Researcher: The target is a blue (type 1) copper domain-containing protein.

Target sequence: MKTPLLALAIGLSISLPVFADTPAGGYAFGHPAKAAEADRTVQITLGDMYYEPAELDVKAGETVRFVLKNTGALLHEFNLGDAAMHASHQKEMLQMQQMGMLTPTGMNHDMGQMDHSKMGHDMAGMDHGAMMKHDDPNSVLVEPGKTAELTWTFSAATGLEFACNIPGHYQAGMVGRLKVTP

Starting binder sequence: DDDDIEYEEEILRIMRIILEVMERDIRENGGPNPPPKRSVRVLREKIEEMERYLRDNRDDDDEDDDRRRRQ

This is the structural model for those sequences.
């Protein structure tokens, strides 16, 4: 029997209290960094349902600047985390998609279609970072034909992946293995 | 759990939509950035695997209830 396609260990968390998802201080596998701090630059191609390369070795303490080029026709994500983090984020992204914030090729920046452009500083509350949902430092979305960057300093970790958590993409195999060696 | 099954059924529905878009783009002379045929094949295989998984897990729950009644 092949490895189960679905990791069903994740309980359903449809109710959306603010998860204690702390971007800057809470990553066991390291922290975000500036591109100028990078020890090396790695280019990764995002295709439709794959990464190239799909495996990467890094050293604990190493800072890597990822240059992420989407050559496919669909919106893709590059997200650093273990499988449980990815599964949890997939549920969040499904909600974003159901709210009209994600489309197959991009992000919808029109405030969820229901905002009557309450302009001015009422919109200042919408700049809460956490409200945008995809403003996590360990992740970036890359639209078709575009290039994006993410720089990260790694700590020792096991089971680390880079993955696309757009609904359906992880399940379709858009996952890469990231091995952190001492 | 019924909520987990509903979630995965929604993901499967989305995967089928993605497949249809990719296949259409290939049929229409690839469009501007056609998906590779390998990616379409992998997605088909993953869809079939997920369909089997959901069928087996949903049927197991129903079958267990039926077995208790019949036994």
């Amino acid at each position: 029997m092949k490895t189960p396609l679905l990791a069903l260990a994740i309980g359903l968390s449809i109710s959306l209290p603010v998860f204690a998802d702390t971007p800057a201080g809470g990553y066991a596998f390291g922290h975000p960094a500036k591109a100028a701090e990078a020890d090396r630059t790695v280019q990764i191609t995002l295709g439709d349902m794959y990464y190239e390369p799909a495996e990467l070795d890094v050293k604990a303490g190493e800072t890597v600047r990822f240059v992420l080029k989407n050559t496919g026709a669909l919106l893709h994500e590059f997200n650093l985390g273990d499988a449980a983090m990815h599964a949890s984020h997939q549920k969040e992204m499904l909600q974003m998609q159901q709210m009209g914030m994600l489309t197959p090729t991009g992000m919808n920046h029109d405030m969820g279609q229901m905002d009557h452009s309450k302009m001015g500083h009422d919109m200042a509350g919408m700049d809460h970072g956490a409200m945008m949902k995809h403003d996590d430092p360990n992740s970036v979305l890359v639209e078709p034909g575009k290039t994006a960057e993410l720089t990260w300093t790694f700590s020792a970790a096991t089971g680390l992946e880079f993955a696309c958590n757009i609904p359906g993409h992880y399940q379709a195999g858009m996952v890469g293995r990231l091995k952190v060696t001492p | 759990d019924d909520d987990d099954i509903e979630y995965e059924e929604e993901i499967l529905r989305i995967m089928r939509i993605i497949l249809e878009v990719m296949e259409r783009d290939i049929r229409e002379n690839g469009g501007p950035n056609p998906p590779p045929k390998r990616s379409v094949r992998v997605l088909r295989e993953k869809i079939e695997e997920m369909e089997r998984y959901l069928r087996d897990n949903r049927d197991d729950d129903d079958e267990d209830d039926d077995r208790r009644r019949r036994q």

Modeller: Every structure and every effect on binding here is a computed prediction, not a measurement.

Researcher: Is binding tighter or looser after the binder substitutions D3P, M15F and M50I?

Modeller: Looser, by prediction, so the starting design remains our baseline. Binder M15, in the first helix, rests against target G168 and Q171, while D3 and M50 have no stable contact. Phenylalanine may be too rigid for that spot, but the mutant cannot be placed reliably, and any of the three changes could be responsible.

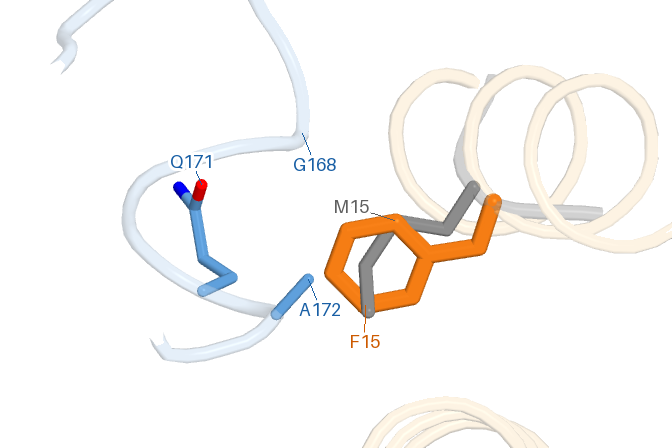
M15F beside target G168, Q171 and A172, with the old side chain gray, the new one orange and target residues blue. Only one of the repeated predictions is pictured each time, with dashes for its possible hydrogen bonds; a bond that most other predictions lack is treated as absent in the text.

Researcher: Is the E10N mutant an improvement over the baseline?

Modeller: No, its predicted binding is on par, and E10 stays. The glutamate lies against L94 in a target helix, whereas the shorter, neutral asparagine only grazes L94 and Q98. Neither the charge nor that packing seems essential.

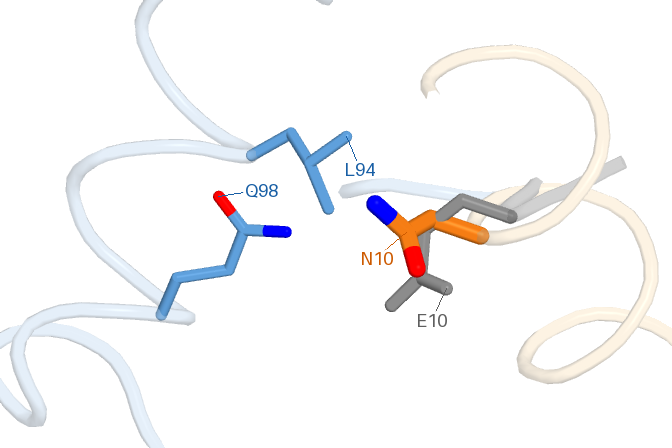
E10N with target L94 and Q98.

Researcher: Is binding lost with Y7L, M15K and P36N?

Modeller: Yes, predicted binding declines sharply. In the baseline, binder Y7 meets target K91 and L94, M15 meets G168 and Q171, and P36 meets Y50. Disturbing three packing sites at once, including putting a charge in place of methionine, may be too much. The mutant has no dependable placement, and the effects cannot be separated.

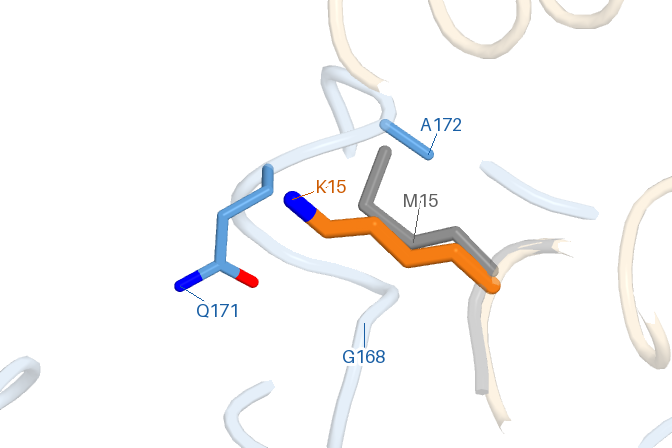
M15K with target G168, Q171 and A172.

Researcher: Tighter or looser after D4H and I11T?

Modeller: Looser, in the prediction, and its position on the target is uncertain. Binder D4 only brushes target K91, but I11 sits against P167 and Q171. The smaller, polar threonine would plausibly cover the proline ring less well, though D4H may contribute too.

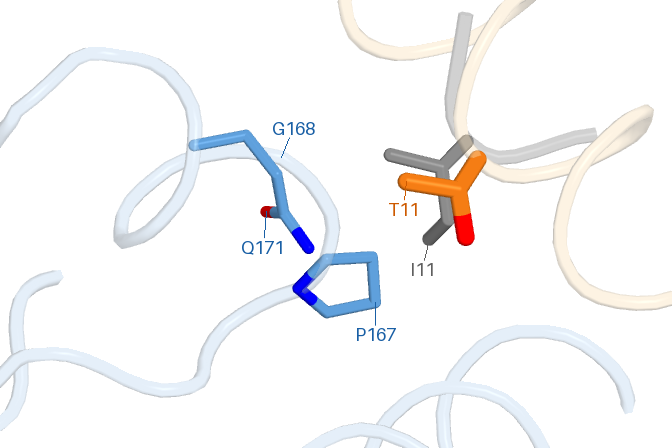
I11T with target P167, G168 and Q171.

Researcher: Does E10D improve on the baseline?

Modeller: No, it is computed to bind about equally and is not kept. The aspartate trades packing against target L94 for a hydrogen bond to Q98, and binder N33 settles against target T71. These exchanges appear to bring no net benefit.

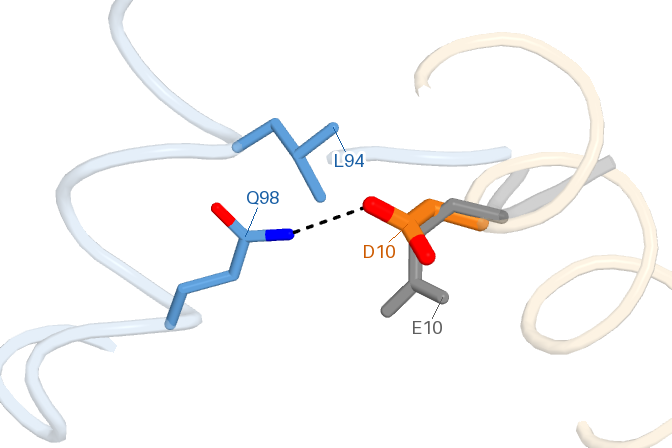
E10D with target L94 and Q98.

Researcher: Is binding lost with N33T, R38L and K46L?

Modeller: Yes, it is expected to decline. In the baseline, N33 in the binder's loop skims target T71, while in the second helix R38 skims Y50 and K46 leans on A172. Replacing two positive residues with leucines might unsettle that helix's orientation, but without a trustworthy placement the cause stays open.

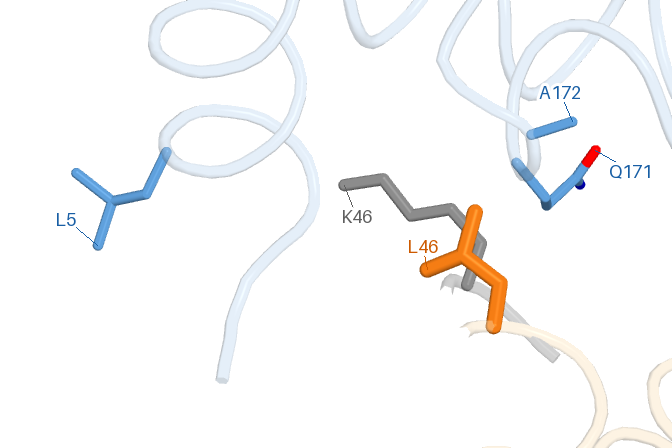
K46L with target L5, Q171 and A172.

Researcher: Tighter or looser with E10W and N33D?

Modeller: Neither, really, as predicted, so the baseline stands. Despite its size, tryptophan gives up target L94 and only brushes Q98. Binder position 33 loses its faint touch on T71, and binder D25 comes near target D48, a pairing of like charges. Extra bulk at position 10 offers no evident advantage.

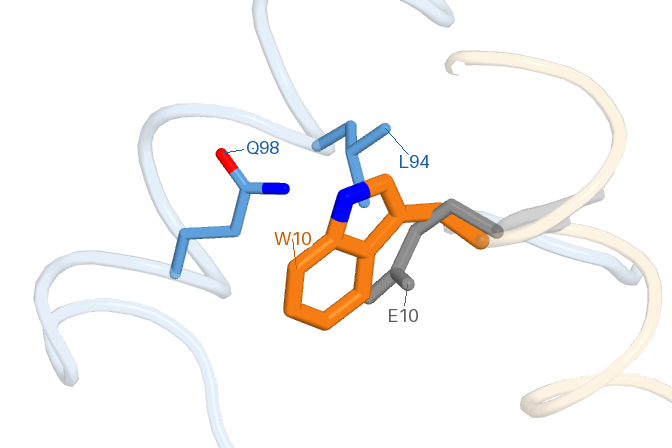
E10W with target L94 and Q98.

Researcher: Is the mutant with I11H and Y53L an improvement?

Modeller: No, it is a predicted step backward, with no clear bound arrangement. Binder Y53 has no lasting target contact, whereas I11 covers target P167 and Q171. As with threonine, a more polar residue may suit that patch poorly, although Y53L could also affect the binder's own fold.

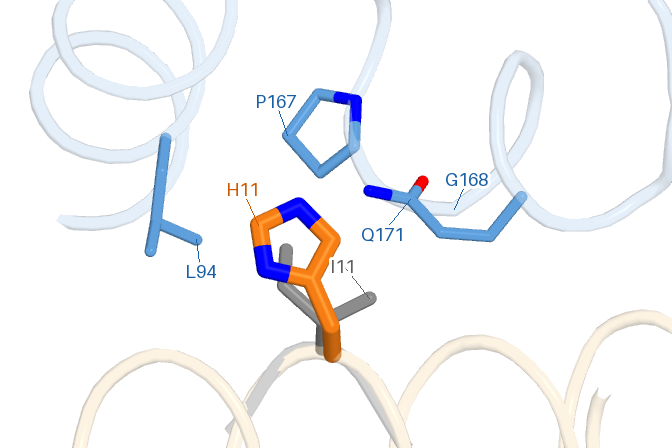
I11H with target L94, P167, G168 and Q171.

Researcher: Is binding lost with I18D and P36D?

Modeller: No, the prediction is a gain, and this becomes the baseline. Binder I18 lay against target M49. D18 keeps that contact, adds L74 and forms a hydrogen bond to H169, whose ring is a natural partner for a carboxylate. In the second helix, D36 only grazes target D48 and Y50, where proline had rested on Y50.

The binder also shifts: its I14 reaches target Q97, V21 reaches L74 and D25 reaches A73, while M15 leaves Q171. The hydrogen bond and broader contact along the first helix may explain the gain, but neither substitution appears alone.

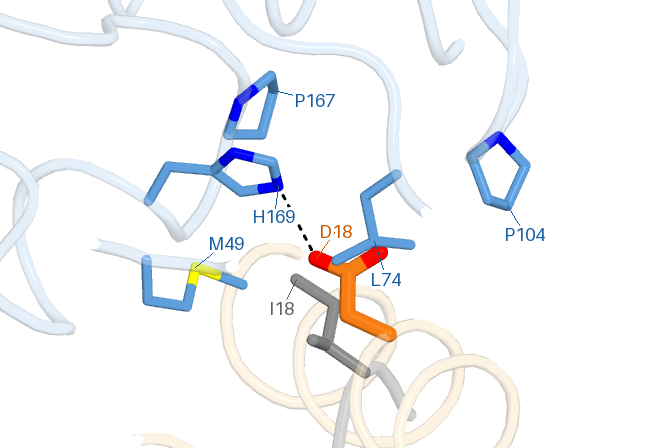
I18D with target M49, L74, P104, P167 and H169.

Researcher: Tighter or looser after D4E?

Modeller: Neither, by prediction, so it is set aside. Near the start of the binder's first helix, neither acid holds a target contact, and the charge is unchanged.

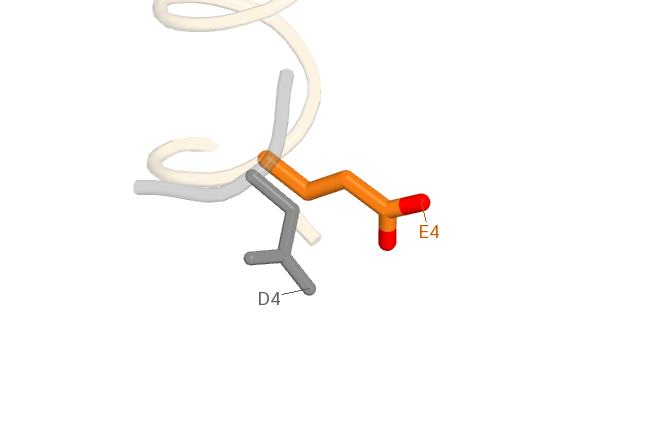
D4E, with no target residue close enough to draw.

Researcher: Is E8M an improvement over the baseline?

Modeller: No, modelled binding is level, and E8 stays. Neither side chain engages the target from this position in the first helix, which probably explains why removing the charge matters little.

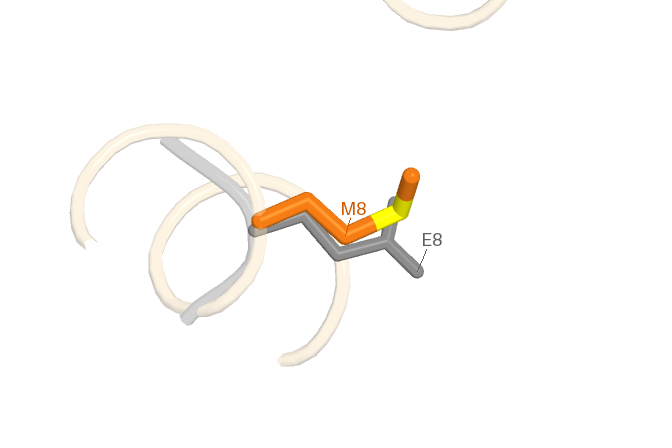
E8M, with no target residue near enough to show.

Researcher: Is binding lost with Y7T, I11Y and V21L?

Modeller: Yes, computed binding declines, so none is kept. Binder Y7 lay across target K91 and L94, and threonine holds neither. Y11 retains target P167 and adds L94 and Q171, while L21 retains L74 and adds P104. Touching more residues is no guarantee of a better fit: losing the ring at position 7 may outweigh the additions, or the larger side chains may sit awkwardly.

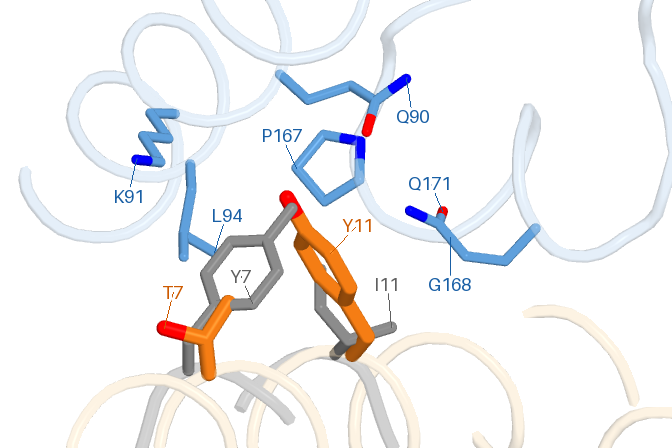
I11Y and Y7T with target Q90, K91, L94, P167, G168 and Q171.

Researcher: Tighter or looser after P35K?

Modeller: Tighter, the prediction says, and K35 joins the baseline. Early in the binder's second helix, lysine rests against target Y50 as proline did; its long carbon chain suits an aromatic surface. The new contact is nearby, a hydrogen bond from binder N33 to target E52. Removing proline's backbone constraint may let the loop reach that strand.

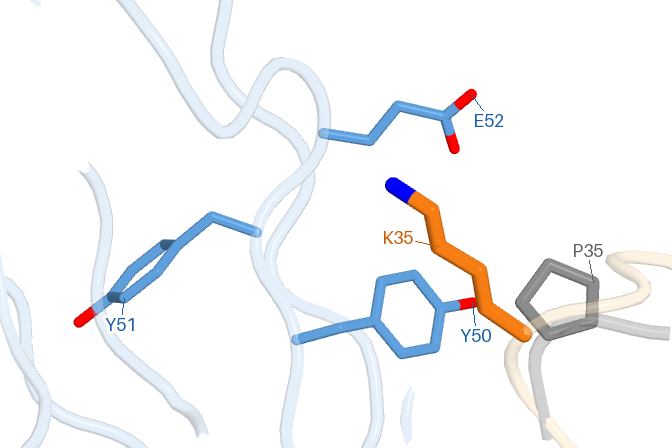
P35K with target Y50, Y51 and E52.

Researcher: Do D4E, I26L and Y53W together improve on that?

Modeller: Yes, predicted binding improves, and all three carry forward. None of these binder positions has a persistent target contact before or after, so the contacts don't explain it. D4E alone was neutral earlier, which hints that I26L in the first helix or Y53W in the second acts through the binder's own packing.

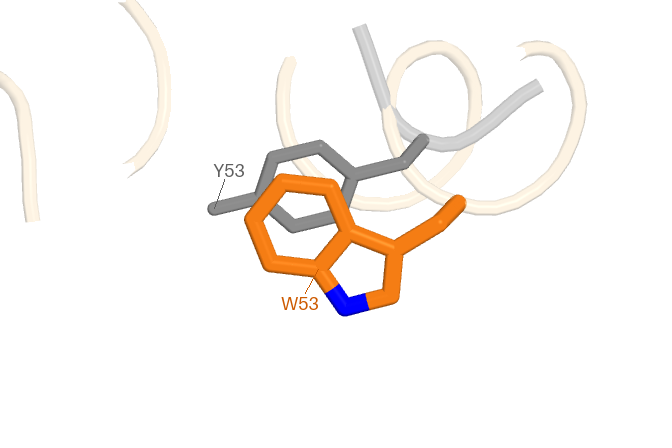
Y53W, with no target residue close enough to draw.

Researcher: Is binding lost with E8M, E10K and R27A?

Modeller: No, it is predicted to be preserved, and the baseline stays. Binder positions 8 and 27 remain out of steady contact. K10 keeps target L94 and adds Q98, so even a charge reversal seems tolerated beside these uncharged residues.

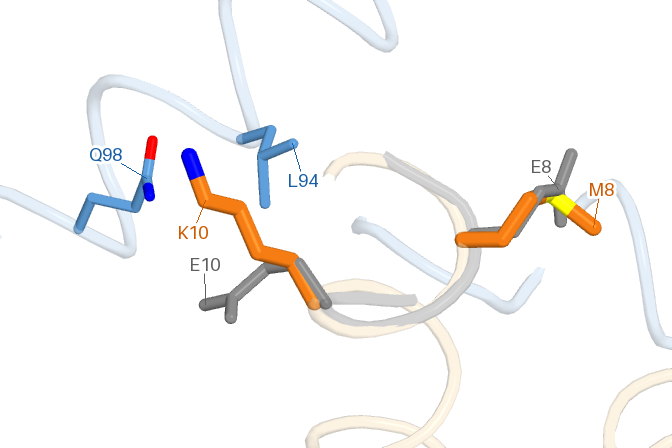
E10K and E8M with target L94 and Q98.

Researcher: Tighter or looser after D3E, Y7F and D36A?

Modeller: Neither, really, in the prediction, so these are not adopted. Binder position 3 stays unengaged. F7 keeps target L94 and adds K91, suggesting that tyrosine's hydroxyl is dispensable. Alanine removes the hydrogen bond that binder D36 makes to target Y50 in the current baseline.

Elsewhere, binder K35 gains a salt bridge with target E52, S39 presses against D48, and V21 moves from A73 to P104, while binder D18 and M22 both leave target M49. The gains and losses may cancel.

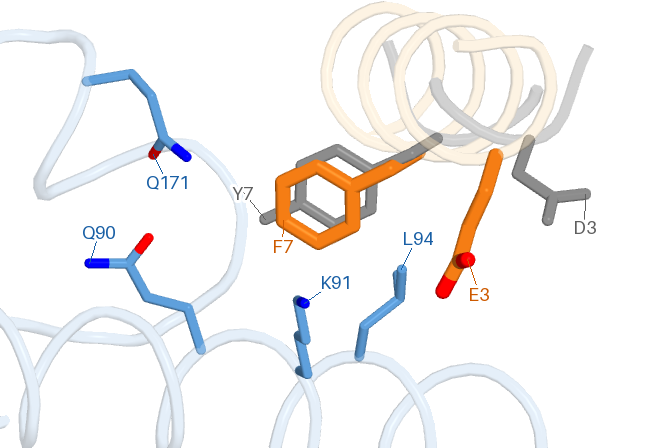
Y7F and D3E with target Q90, K91, L94 and Q171.

Researcher: Which design is best overall?

Modeller: The one carrying D4E, I18D, I26L, P35K, D36 from P36D, and Y53W. It is predicted to bind far better than the start, with a confidently modelled interface.

Final sequence: DDDEIEYEEEILRIMRIDLEVMERDLRENGGPNPKDKRSVRVLREKIEEMERWLRDNRDDDDEDDDRRRRQ

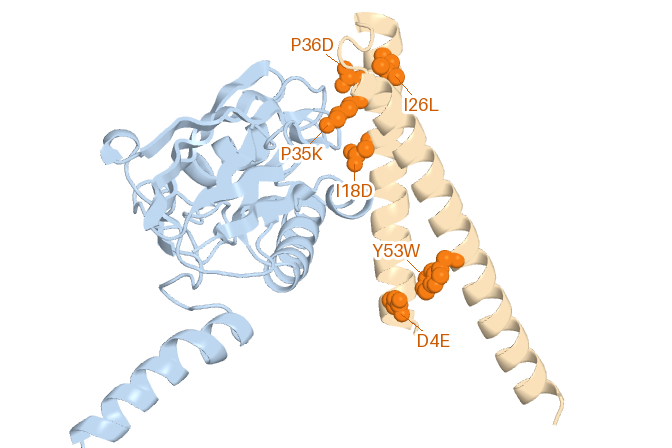
The whole final complex, with the target pale blue, the binder pale orange and side chains that differ from the start as orange spheres.

Researcher: What does this target want from a binder?

Modeller: The predictions favor a largely nonpolar helix face surrounding a polar anchor. On the binder's first helix, Y7 covers target L94, I11 and I14 cover P167, M15 meets G168 and Q171, and I17 meets P104. Further along, V21 lies against target A73 and L74, and M22 against D48, M49 and L74. Amid them, binder D18 hydrogen-bonds to target H169, though its benefit is seen only together with P36D.

They also favor a more polar patch facing the target from D48 to E52. Binder N33 hydrogen-bonds to E52, D36 to Y50 and S39 to the backbone of D48, although the D36 bond appears replaceable. At binder position 35, lysine is preferred to proline against Y50.

The predictions lean toward keeping an aromatic ring at binder position 7, isoleucine at 11 and methionine at 15. They caution against leucine or threonine at 7, threonine, histidine or tyrosine at 11, phenylalanine or lysine at 15, and the combination of N33T, R38L and K46L, though each warning comes from a mutant with several substitutions. Position 10 accepts varied side chains without evident gain, while positions away from the interface, such as 26 and 53, may still matter.